Student: The target is a bacterial plasmid maintenance system antidote protein of the XRE family.

Target sequence: MTRITTHPGEILKEEFMVPYELSASKLSGYLGVPLSRITEIVREKRGVSADTAIRLAKFFGTTPEFWTNLQARHDFSKIQAEKKTELQRIPTCQEVGACMVS

Starting minibinder: SDEVDEIAEDFFEFLELAVLGRVPEDVAEYYRRQQPALRERLRGLSPEERIRVINGDLDRLERLIERRHPGEARHYRPLLEIVKRFAARIIRR

Here is the predicted structure of the unmutated complex.
Amino acid sequence: MTRITTHPGEILKEEFMVPYELSASKLSGYLGVPLSRITEIVREKRGVSADTAIRLAKFFGTTPEFWTNLQARHDFSKIQAEKKTELQRIPTCQEVGACMVS
Amino acid sequence: SDEVDEIAEDFFEFLELAVLGRVPEDVAEYYRRQQPALRERLRGLSPEERIRVINGDLDRLERLIERRHPGEARHYRPLLEIVKRFAARIIRR
């Protein structure tokens, strides 16, 4: 069974903010972003954008790609889990004869 | 025929994103060659045994970094602790 992978907001909260005793208020201040951006990410209501990924990477010493790849992996897993039947209906190019070169 | 251990694969992907993409390539290549054996070792273990094996394996990775690149393991230690916390949390879930 394909599982939905961890949202980057859970990683931010549980692996960074909690151990370092960082509130959303303090972190947003350090990153120079609105408080709501951090709280919505932690609540998994907002994804990590490229802008946020770069700021998090600078502050925590990760790469920006750490955050954007976590986000992409989560997004793929969620769509593949929630829309499995819909996606299975998509034919391959070969099945419909569209990838034939004359 | 072999069932995929999704929790173990989540760990391996997270480790790749957090650490292996950043360490010196000689270390990363050597460590990745060991991963099939670690995957097999994890298959029959209880959650607490998995956590102990993973923590020991991450300690081994830290030592490998230091042995091959003296003075550099300290740069990755905080990330390795993050990987340990992540692994424990997903295994106990």
């Amino acid at each position: 069974m394909t599982r939905i992978t961890t949202h980057p907001g859970e990683i931010l909260k549980e692996e960074f903010m909690v151990p370092y005793e960082l509130s959303a208020s303090k972190l947003s201040g350090y990153l120079g972003v609105p408080l709501s951006r951090i709280t919505e990410i932690v609540r998994e209501k907002r994804g990590v954008s490229a802008d946020t990924a770069i700021r998090l990477a600078k502050f925590f010493g990760t790469t920006p790609e750490f955050w954007t790849n976590l986000q992409a992996r989560h997004d793929f897993s969620k769509i593949q889990a929630e829309k499995k039947t819909e996606l299975q209906r998509i034919p391959t190019c070969q099945e419909v004869g569209a990838c034939m070169v004359s | 025929s072999d069932e995929v251990d999704e929790i173990a694969e989540d760990f391996f992907e997270f480790l790749e994103l957090a650490v292996l993409g950043r360490v010196p390539e000689d270390v990363a290549e050597y460590y990745r060659r060991q991963q099939p054996a670690l995957r097999e070792r994890l298959r029959g273990l209880s959650p607490e045994e998995r956590i102990r094996v993973i923590n020991g394996d991450l300690d081994r990775l830290e030592r490998l970094i230091e042995r091959r690149h003296p003075g550099e393991a300290r740069h990755y230690r905080p990330l390795l602790e993050i990987v340990k916390r992540f692994a424990a949390r997903i295994i106990r879930r």

Tutor: Every structure and binding outcome here comes from computation, not experiment.

Student: The first design is E6S+I7R+L79K. Binder Glu6 rests against target Arg3, which Ile7 grazes, and Leu79 skims target Gly61 and Thr62. Is it correct to say this outperforms the starting design?

Tutor: No, it is predicted to underperform, so the start remains our reference. No reliable pose emerges. Added positive charge near target Arg3 may be unwelcome, but the three effects cannot be separated.

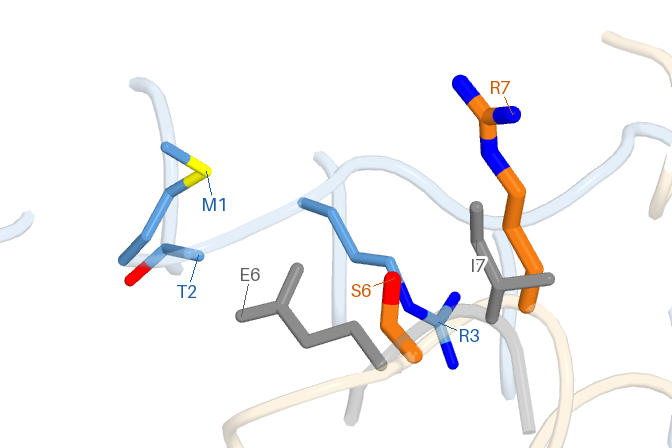
E6S and I7R near target Met1, Thr2 and Arg3, with old side chains gray, new ones orange and target residues blue. Here and below, any dashes link polar atoms that lie close in one sampled model; the text counts only contacts that most of the models share.

Student: In D10E+F86R, binder Asp10 starts out salt-bridged to target Arg3, and Phe86 lies against target Ile11. A help, a hindrance, or neither?

Tutor: Neither, by prediction, so the reference stays. Binder Glu10 touches Arg3 without the bridge. Arg86 keeps the Ile11 contact, hydrogen-bonds to target Thr6 and pairs with target Glu10 and Glu15, while binder Arg89 loses its bridge to target Glu10. Gains and losses may cancel.

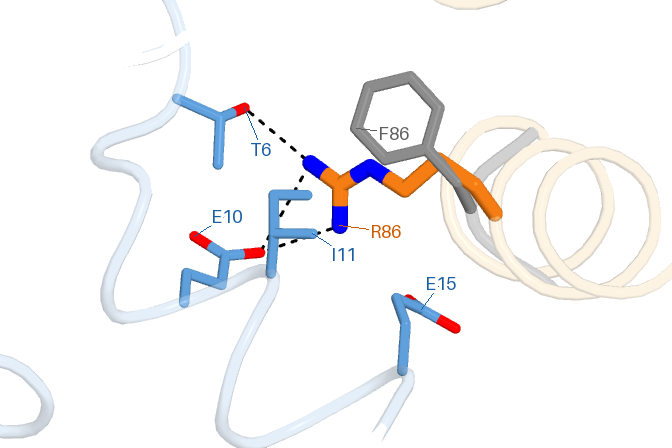
F86R with target Thr6, Glu10, Ile11 and Glu15.

Student: D10A+R89S replaces that same Asp10 and binder Arg89, which touches target Glu14 and bridges to target Glu10 and Glu15. Keep, cut, or indifferent?

Tutor: Cut; predicted binding is far worse, with no dependable pose. Removing charged partners for both the target's Arg3 and its glutamate cluster is the likely cost.

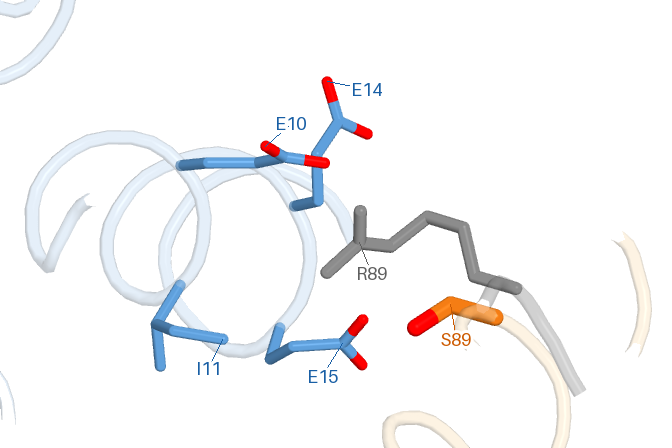
R89S with target Glu10, Ile11, Glu14 and Glu15.

Student: I7Y+R89Y changes binder Ile7, at the edge of target Arg3, and the glutamate-binding Arg89. Would the binder hold on more firmly?

Tutor: No, much less firmly in the model, and its placement is uncertain. Tyrosine is large but neutral, so it probably cannot replace arginine among those acids.

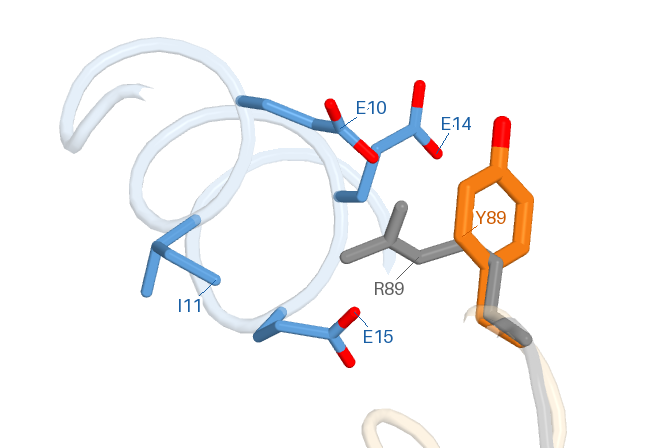
R89Y laid onto the reference pose, with target Glu10, Ile11, Glu14 and Glu15.

Student: Next is E13V+A18L+I82A. Binder Glu13 bridges to target Arg73, Ala18 touches target Phe66, and Ile82 meets target Phe16. Is this a stronger binder?

Tutor: Yes, predicted stronger, and it becomes the reference. Val13 still touches Arg73, Leu18 reaches target Thr62 as well as Phe66, and Ala82 only brushes target Glu15 and Phe16. Binder Leu17 also gains contact with Phe66. Fuller packing around that ring may outweigh the lost bridge, though no substitution is isolated here.

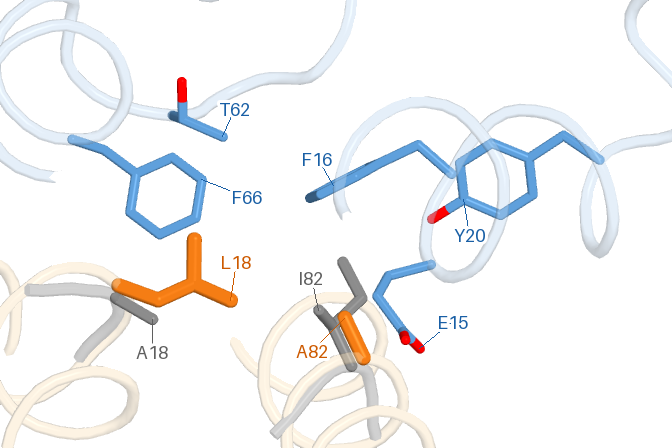
A18L and I82A with target Glu15, Phe16, Tyr20, Thr62 and Phe66.

Student: D10M+L17F alters binder Asp10, the partner of target Arg3, and Leu17, which sits against target Phe66, Asn69 and Leu70. Does it outperform the reference?

Tutor: No, it is predicted to underperform badly, without a trustworthy pose. Methionine cannot form the salt bridge, and phenylalanine may crowd the leucine's site.

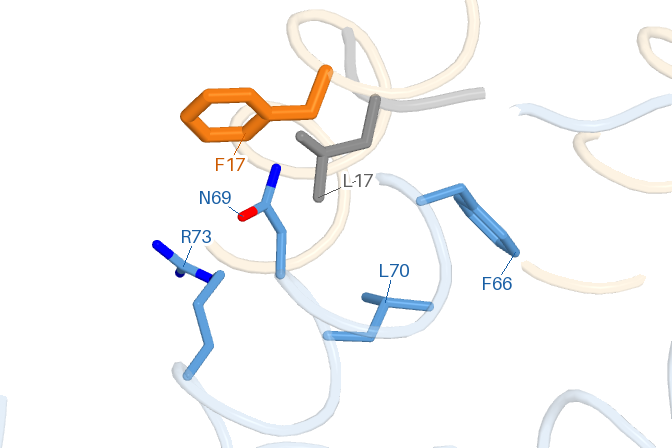
L17F laid onto the reference pose, with target Phe66, Asn69, Leu70 and Arg73.

Student: A82I+R85K+F86S lies in the binder's fourth helix. Ala82 grazes target Glu15 and Phe16, Arg85 holds target Glu15 and Pro19, and Phe86 covers target Thr6, Ile11 and Glu15. Is it correct to call this an improvement?

Tutor: No, computed binding is far worse, and no convincing complex forms. Serine gives up the ring's nonpolar surface, and lysine may not reproduce arginine's hydrogen bond to the Glu15 backbone.

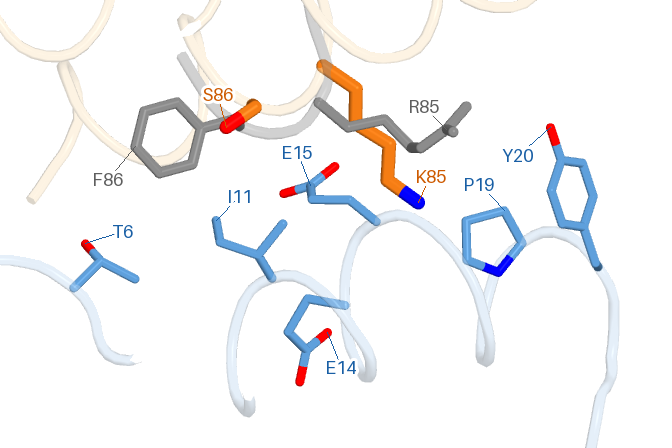
F86S and R85K with target Thr6, Ile11, Glu14, Glu15, Pro19 and Tyr20.

Student: R22P+V23A changes a binder loop where Arg22 touches target Thr63 and Val23 has no lasting contact. What is your verdict?

Tutor: A predicted help, and the new reference. Pro22 still touches Thr63, and Ala23 stays off the target. Binder Arg89 regains its bridge to target Glu10, while Arg85 loses its bridge to target Glu15. The contacts do not clearly explain the gain; proline might stiffen the loop.

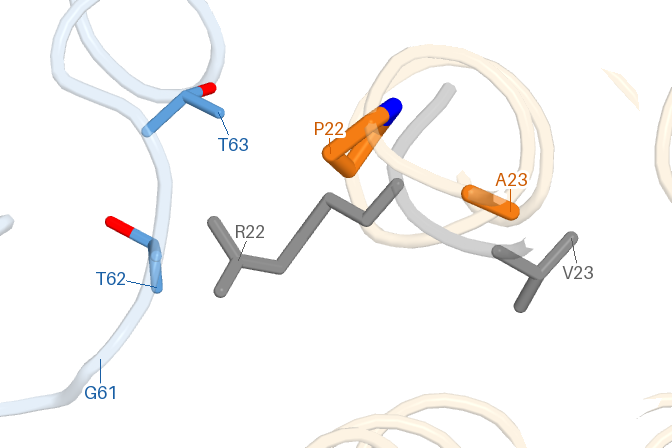
R22P and V23A with target Gly61, Thr62 and Thr63.

Student: Give me a call on R89K. Binder Arg89 lies along target Glu10 and Glu14 and bridges to target Glu10 and Glu15.

Tutor: Cut; predicted binding falls sharply. Lysine bridges to target Glu14 and Glu15 but loses target Glu10, and binder Phe86 loses its backbone hydrogen bond to Glu15. Charge alone seems insufficient; arginine's longer reach and broader tip probably span the cluster better.

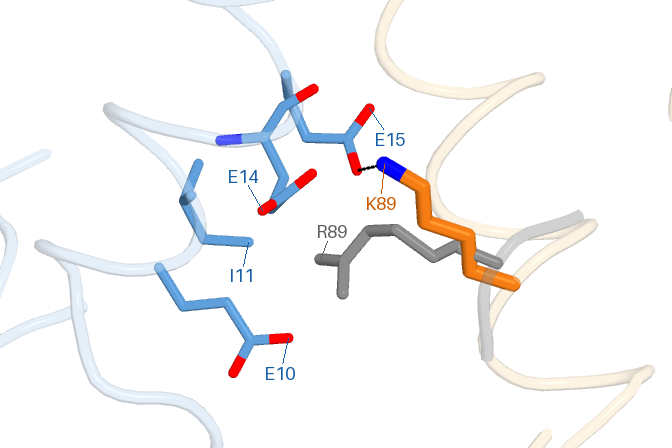
R89K with target Glu10, Ile11, Glu14 and Glu15.

Student: Consider E6A+E9Y+L17P. Binder Glu6 pairs with target Arg3, Glu9 has no regular partner, and Leu17 contacts target Phe66, Asn69 and Leu70. Would the grip be firmer?

Tutor: No, the modelled grip is far weaker, with no settled pose. Proline may disrupt the binder's first helix, and Ala6 cannot keep the salt bridge.

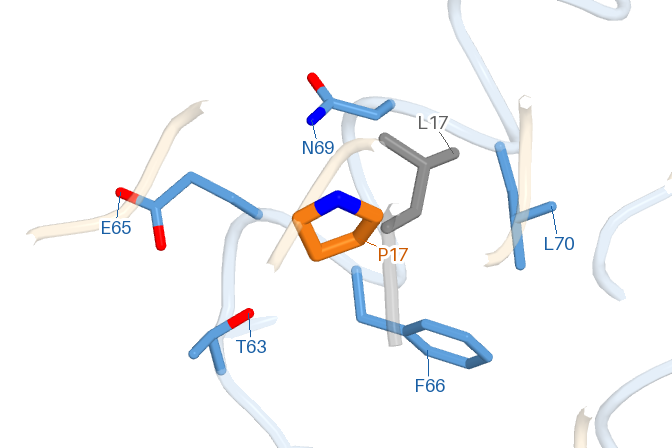
L17P with target Thr63, Glu65, Phe66, Asn69 and Leu70.

Student: L18V shortens binder Leu18, which touches target Thr62 and Phe66. Is this a stronger binder?

Tutor: No, it is predicted to be much weaker. Valine keeps Phe66 but misses Thr62, as the original alanine does. That suggests leucine's reach matters.

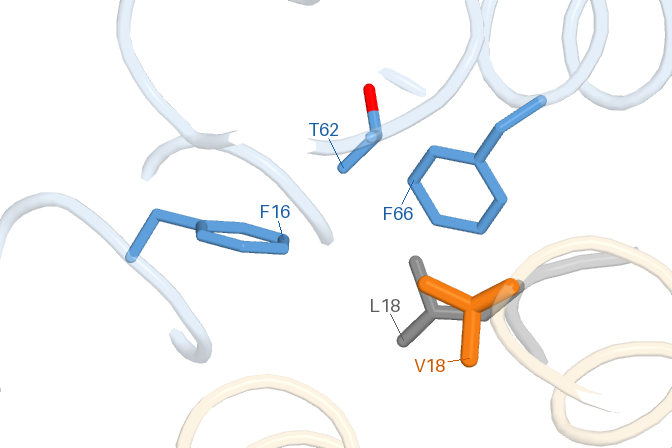
L18V with target Phe16, Thr62 and Phe66.

Student: L18V+R89Y changes that same leucine together with binder Arg89 at the target's glutamates. Does it outperform the reference?

Tutor: No, it falls far short in the prediction and has no reliable placement. Val18 is already costly alone, and tyrosine cannot supply the salt bridges.

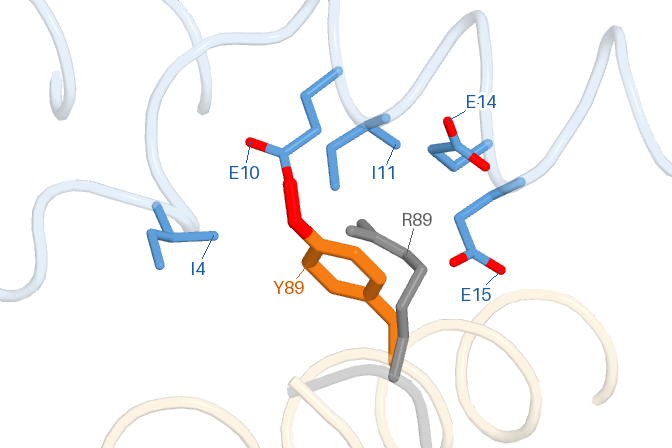
R89Y with target Ile4, Glu10, Ile11, Glu14 and Glu15.

Student: L18W+A82R+R93N replaces binder Leu18 on target Thr62 and Phe66, Ala82 beside target Glu15 and Phe16, and Arg93, bridged to target Glu10. Is it correct to say this does better?

Tutor: No, it is predicted to do far worse, with the pose unresolved. Tryptophan and arginine may be too bulky there, and asparagine removes a charge facing the acids.

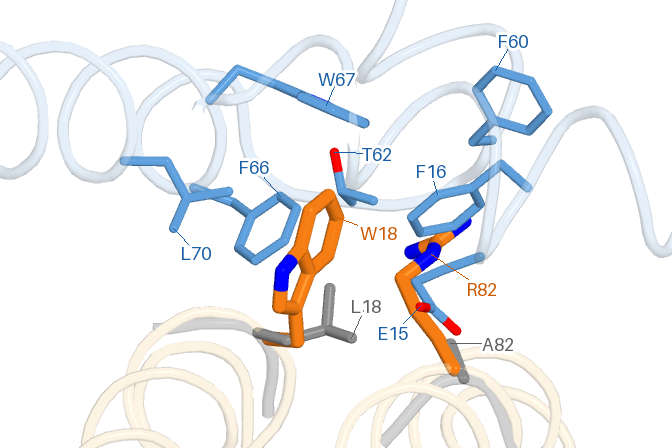
L18W and A82R laid onto the reference pose, with target Glu15, Phe16, Phe60, Thr62, Phe66, Trp67 and Leu70.

Student: In F86I, the binder's original Phe86 contacts target Ile11 and Glu15, with a backbone hydrogen bond to the latter. Help, hindrance, or neither?

Tutor: A large predicted hindrance. Isoleucine touches both residues, but the hydrogen bond disappears and binder Leu17 loses target Leu70. A branched side chain may seat the helices less well than a flat ring.

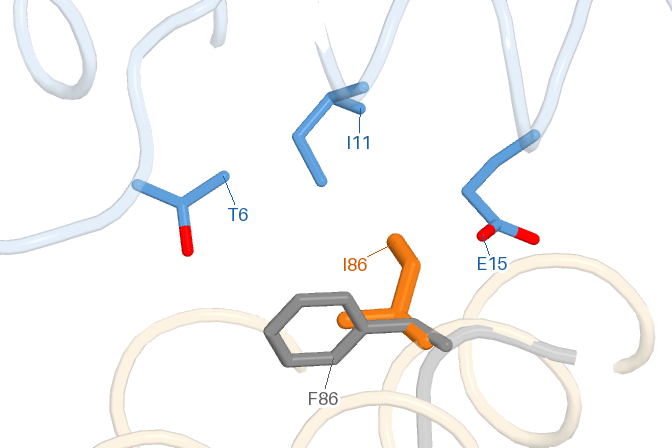
F86I with target Thr6, Ile11 and Glu15.

Student: D10N+F86Y+R89E changes the binder's partners for target Arg3, Ile11 and the glutamate cluster, respectively. Keep, cut, or indifferent?

Tutor: Cut; computed binding worsens greatly. Tyr86 preserves the phenylalanine's contacts, but Asn10 loses Arg3, and Glu89 puts negative charge beside target Glu14 and Glu15. Repulsion and the missing bridges are plausible causes.

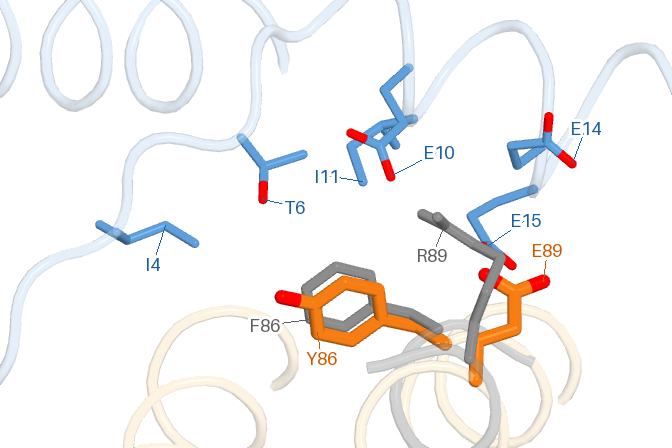
R89E and F86Y with target Ile4, Thr6, Glu10, Ile11, Glu14 and Glu15.

Student: D10E alone lengthens binder Asp10, which bridges to target Arg3. Would the binder hold more firmly?

Tutor: Yes, more firmly by prediction, and this becomes the reference. Binder Glu10 keeps the bridge, touches target Thr5 and hydrogen-bonds to both the backbone and side chain of target Thr6. The extra methylene probably provides the reach. D10E shows no gain alongside F86R on the starting design, so its value appears to depend on context.

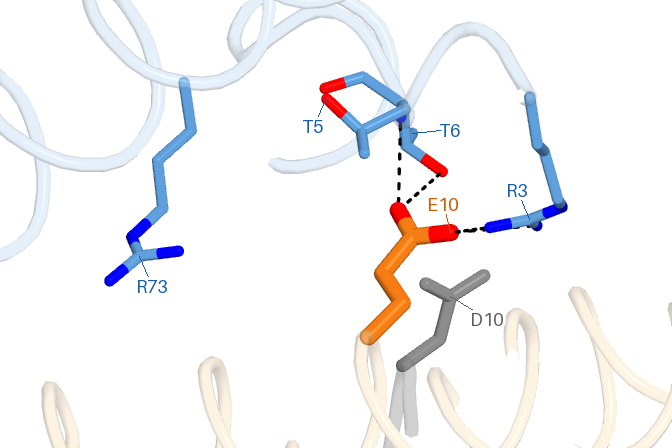
D10E with target Arg3, Thr5, Thr6 and Arg73.

Student: L18Y+R89K replaces binder Leu18, on target Thr62 and Phe66, and Arg89, now bridging target Glu14 and Glu15. Is it stronger?

Tutor: No, far weaker in the model, with no clear binding pose. Lys89 is already unfavorable alone, and tyrosine may overfill the leucine's site.

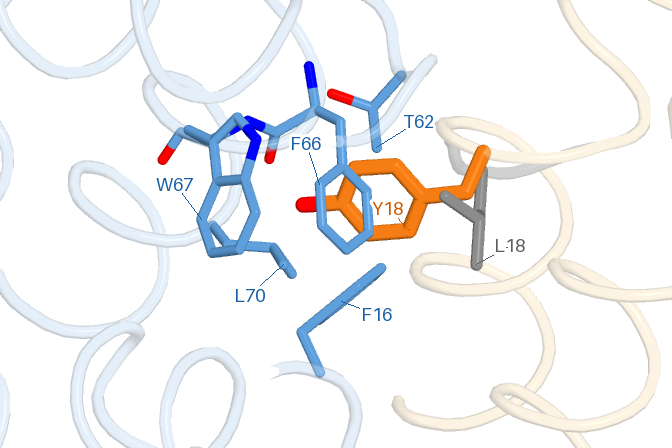
L18Y laid onto the reference pose, with target Phe16, Thr62, Phe66, Trp67 and Leu70.

Student: F14Y adds a hydroxyl to binder Phe14, which nestles among target Ile11, Phe66 and Leu70. Does it outperform the reference?

Tutor: No, it is predicted to underperform by a wide margin. Tyrosine touches the same residues, so the contacts do not explain it. Burying a polar hydroxyl in this nonpolar patch may be the penalty.

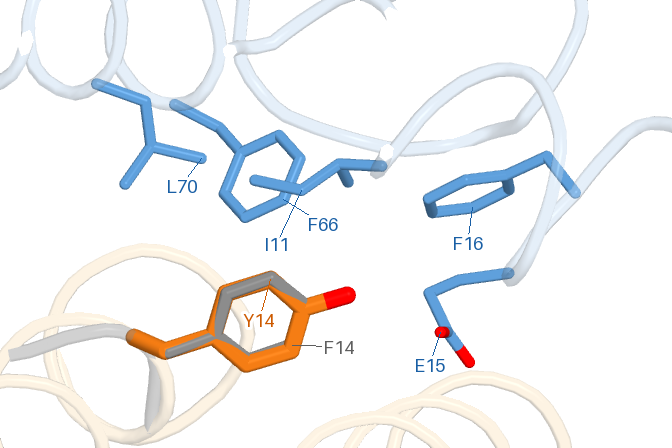
F14Y with target Ile11, Glu15, Phe16, Phe66 and Leu70.

Student: F14V+L79N+F86L changes that Phe14, binder Leu79, which skims target Phe60, Gly61 and Thr62, and Phe86, on target Thr6, Ile11 and Glu15. Is it correct to say this beats the reference?

Tutor: No, predicted binding is far poorer, and the pose is uncertain. Losing both rings around target Ile11 probably hollows out the interface, though Asn79 may contribute.

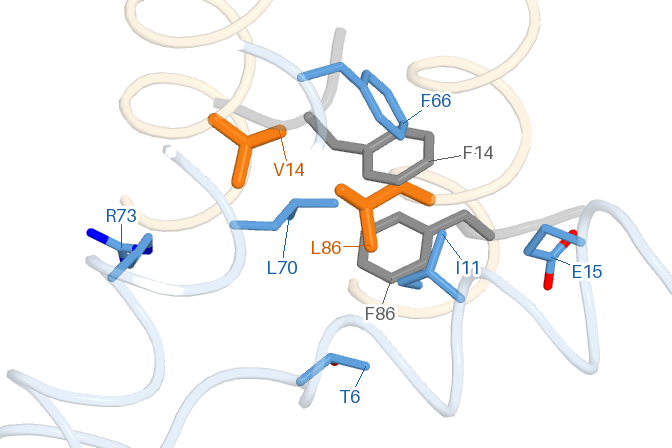
F86L and F14V with target Thr6, Ile11, Glu15, Phe66, Leu70 and Arg73.

Student: Which design is best overall?

Tutor: The one carrying D10E+E13V+A18L+R22P+V23A+I82A. It is predicted to bind far better than the start, with a confidently modelled interface.

Final sequence: SDEVDEIAEEFFVFLELLVLGPAPEDVAEYYRRQQPALRERLRGLSPEERIRVINGDLDRLERLIERRHPGEARHYRPLLEAVKRFAARIIRR

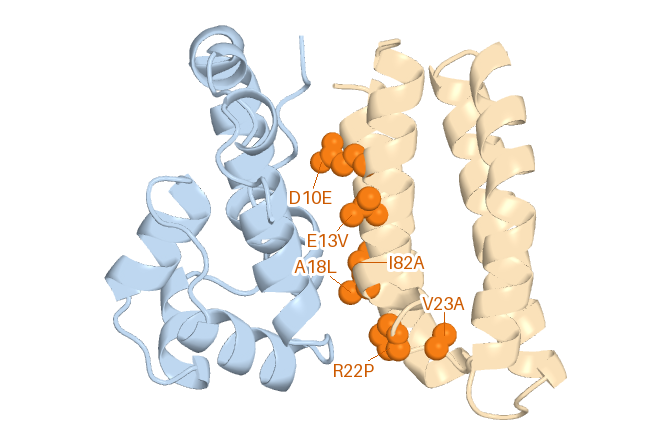
The final complex, with the target pale blue, the binder pale orange and side chains that differ from the start as orange spheres.

Student: What does this target want from a binder?

Tutor: The predictions favor a closely fitted nonpolar center with complementary charges on its flanks. In the binder's first helix, Phe14, Leu17 and Leu18 surround target Phe66 and extend to Ile11, Leu70 and Thr62. Phe86 covers target Ile11 from the fourth helix. Shape matters: Tyr14, Val18 and Ile86 are each strongly disfavored alone, whereas the case for Leu17 rests on its contacts and on combined substitutions.

On the flanks, the predictions favor glutamate at binder position 10, long enough to engage target Arg3 and Thr6, and arginine at 89 facing the target's glutamates. Binder Arg85 and Arg93 add bridges to target Glu15 and Glu10, though neither is varied alone. The models argue against replacing Arg89, even with lysine, and against shortening Leu18 or adding polarity at Phe14. Less directly, they also disfavor a neutral residue at binder position 10, aromatic bulk at 17 or 18, and proline within the first helix.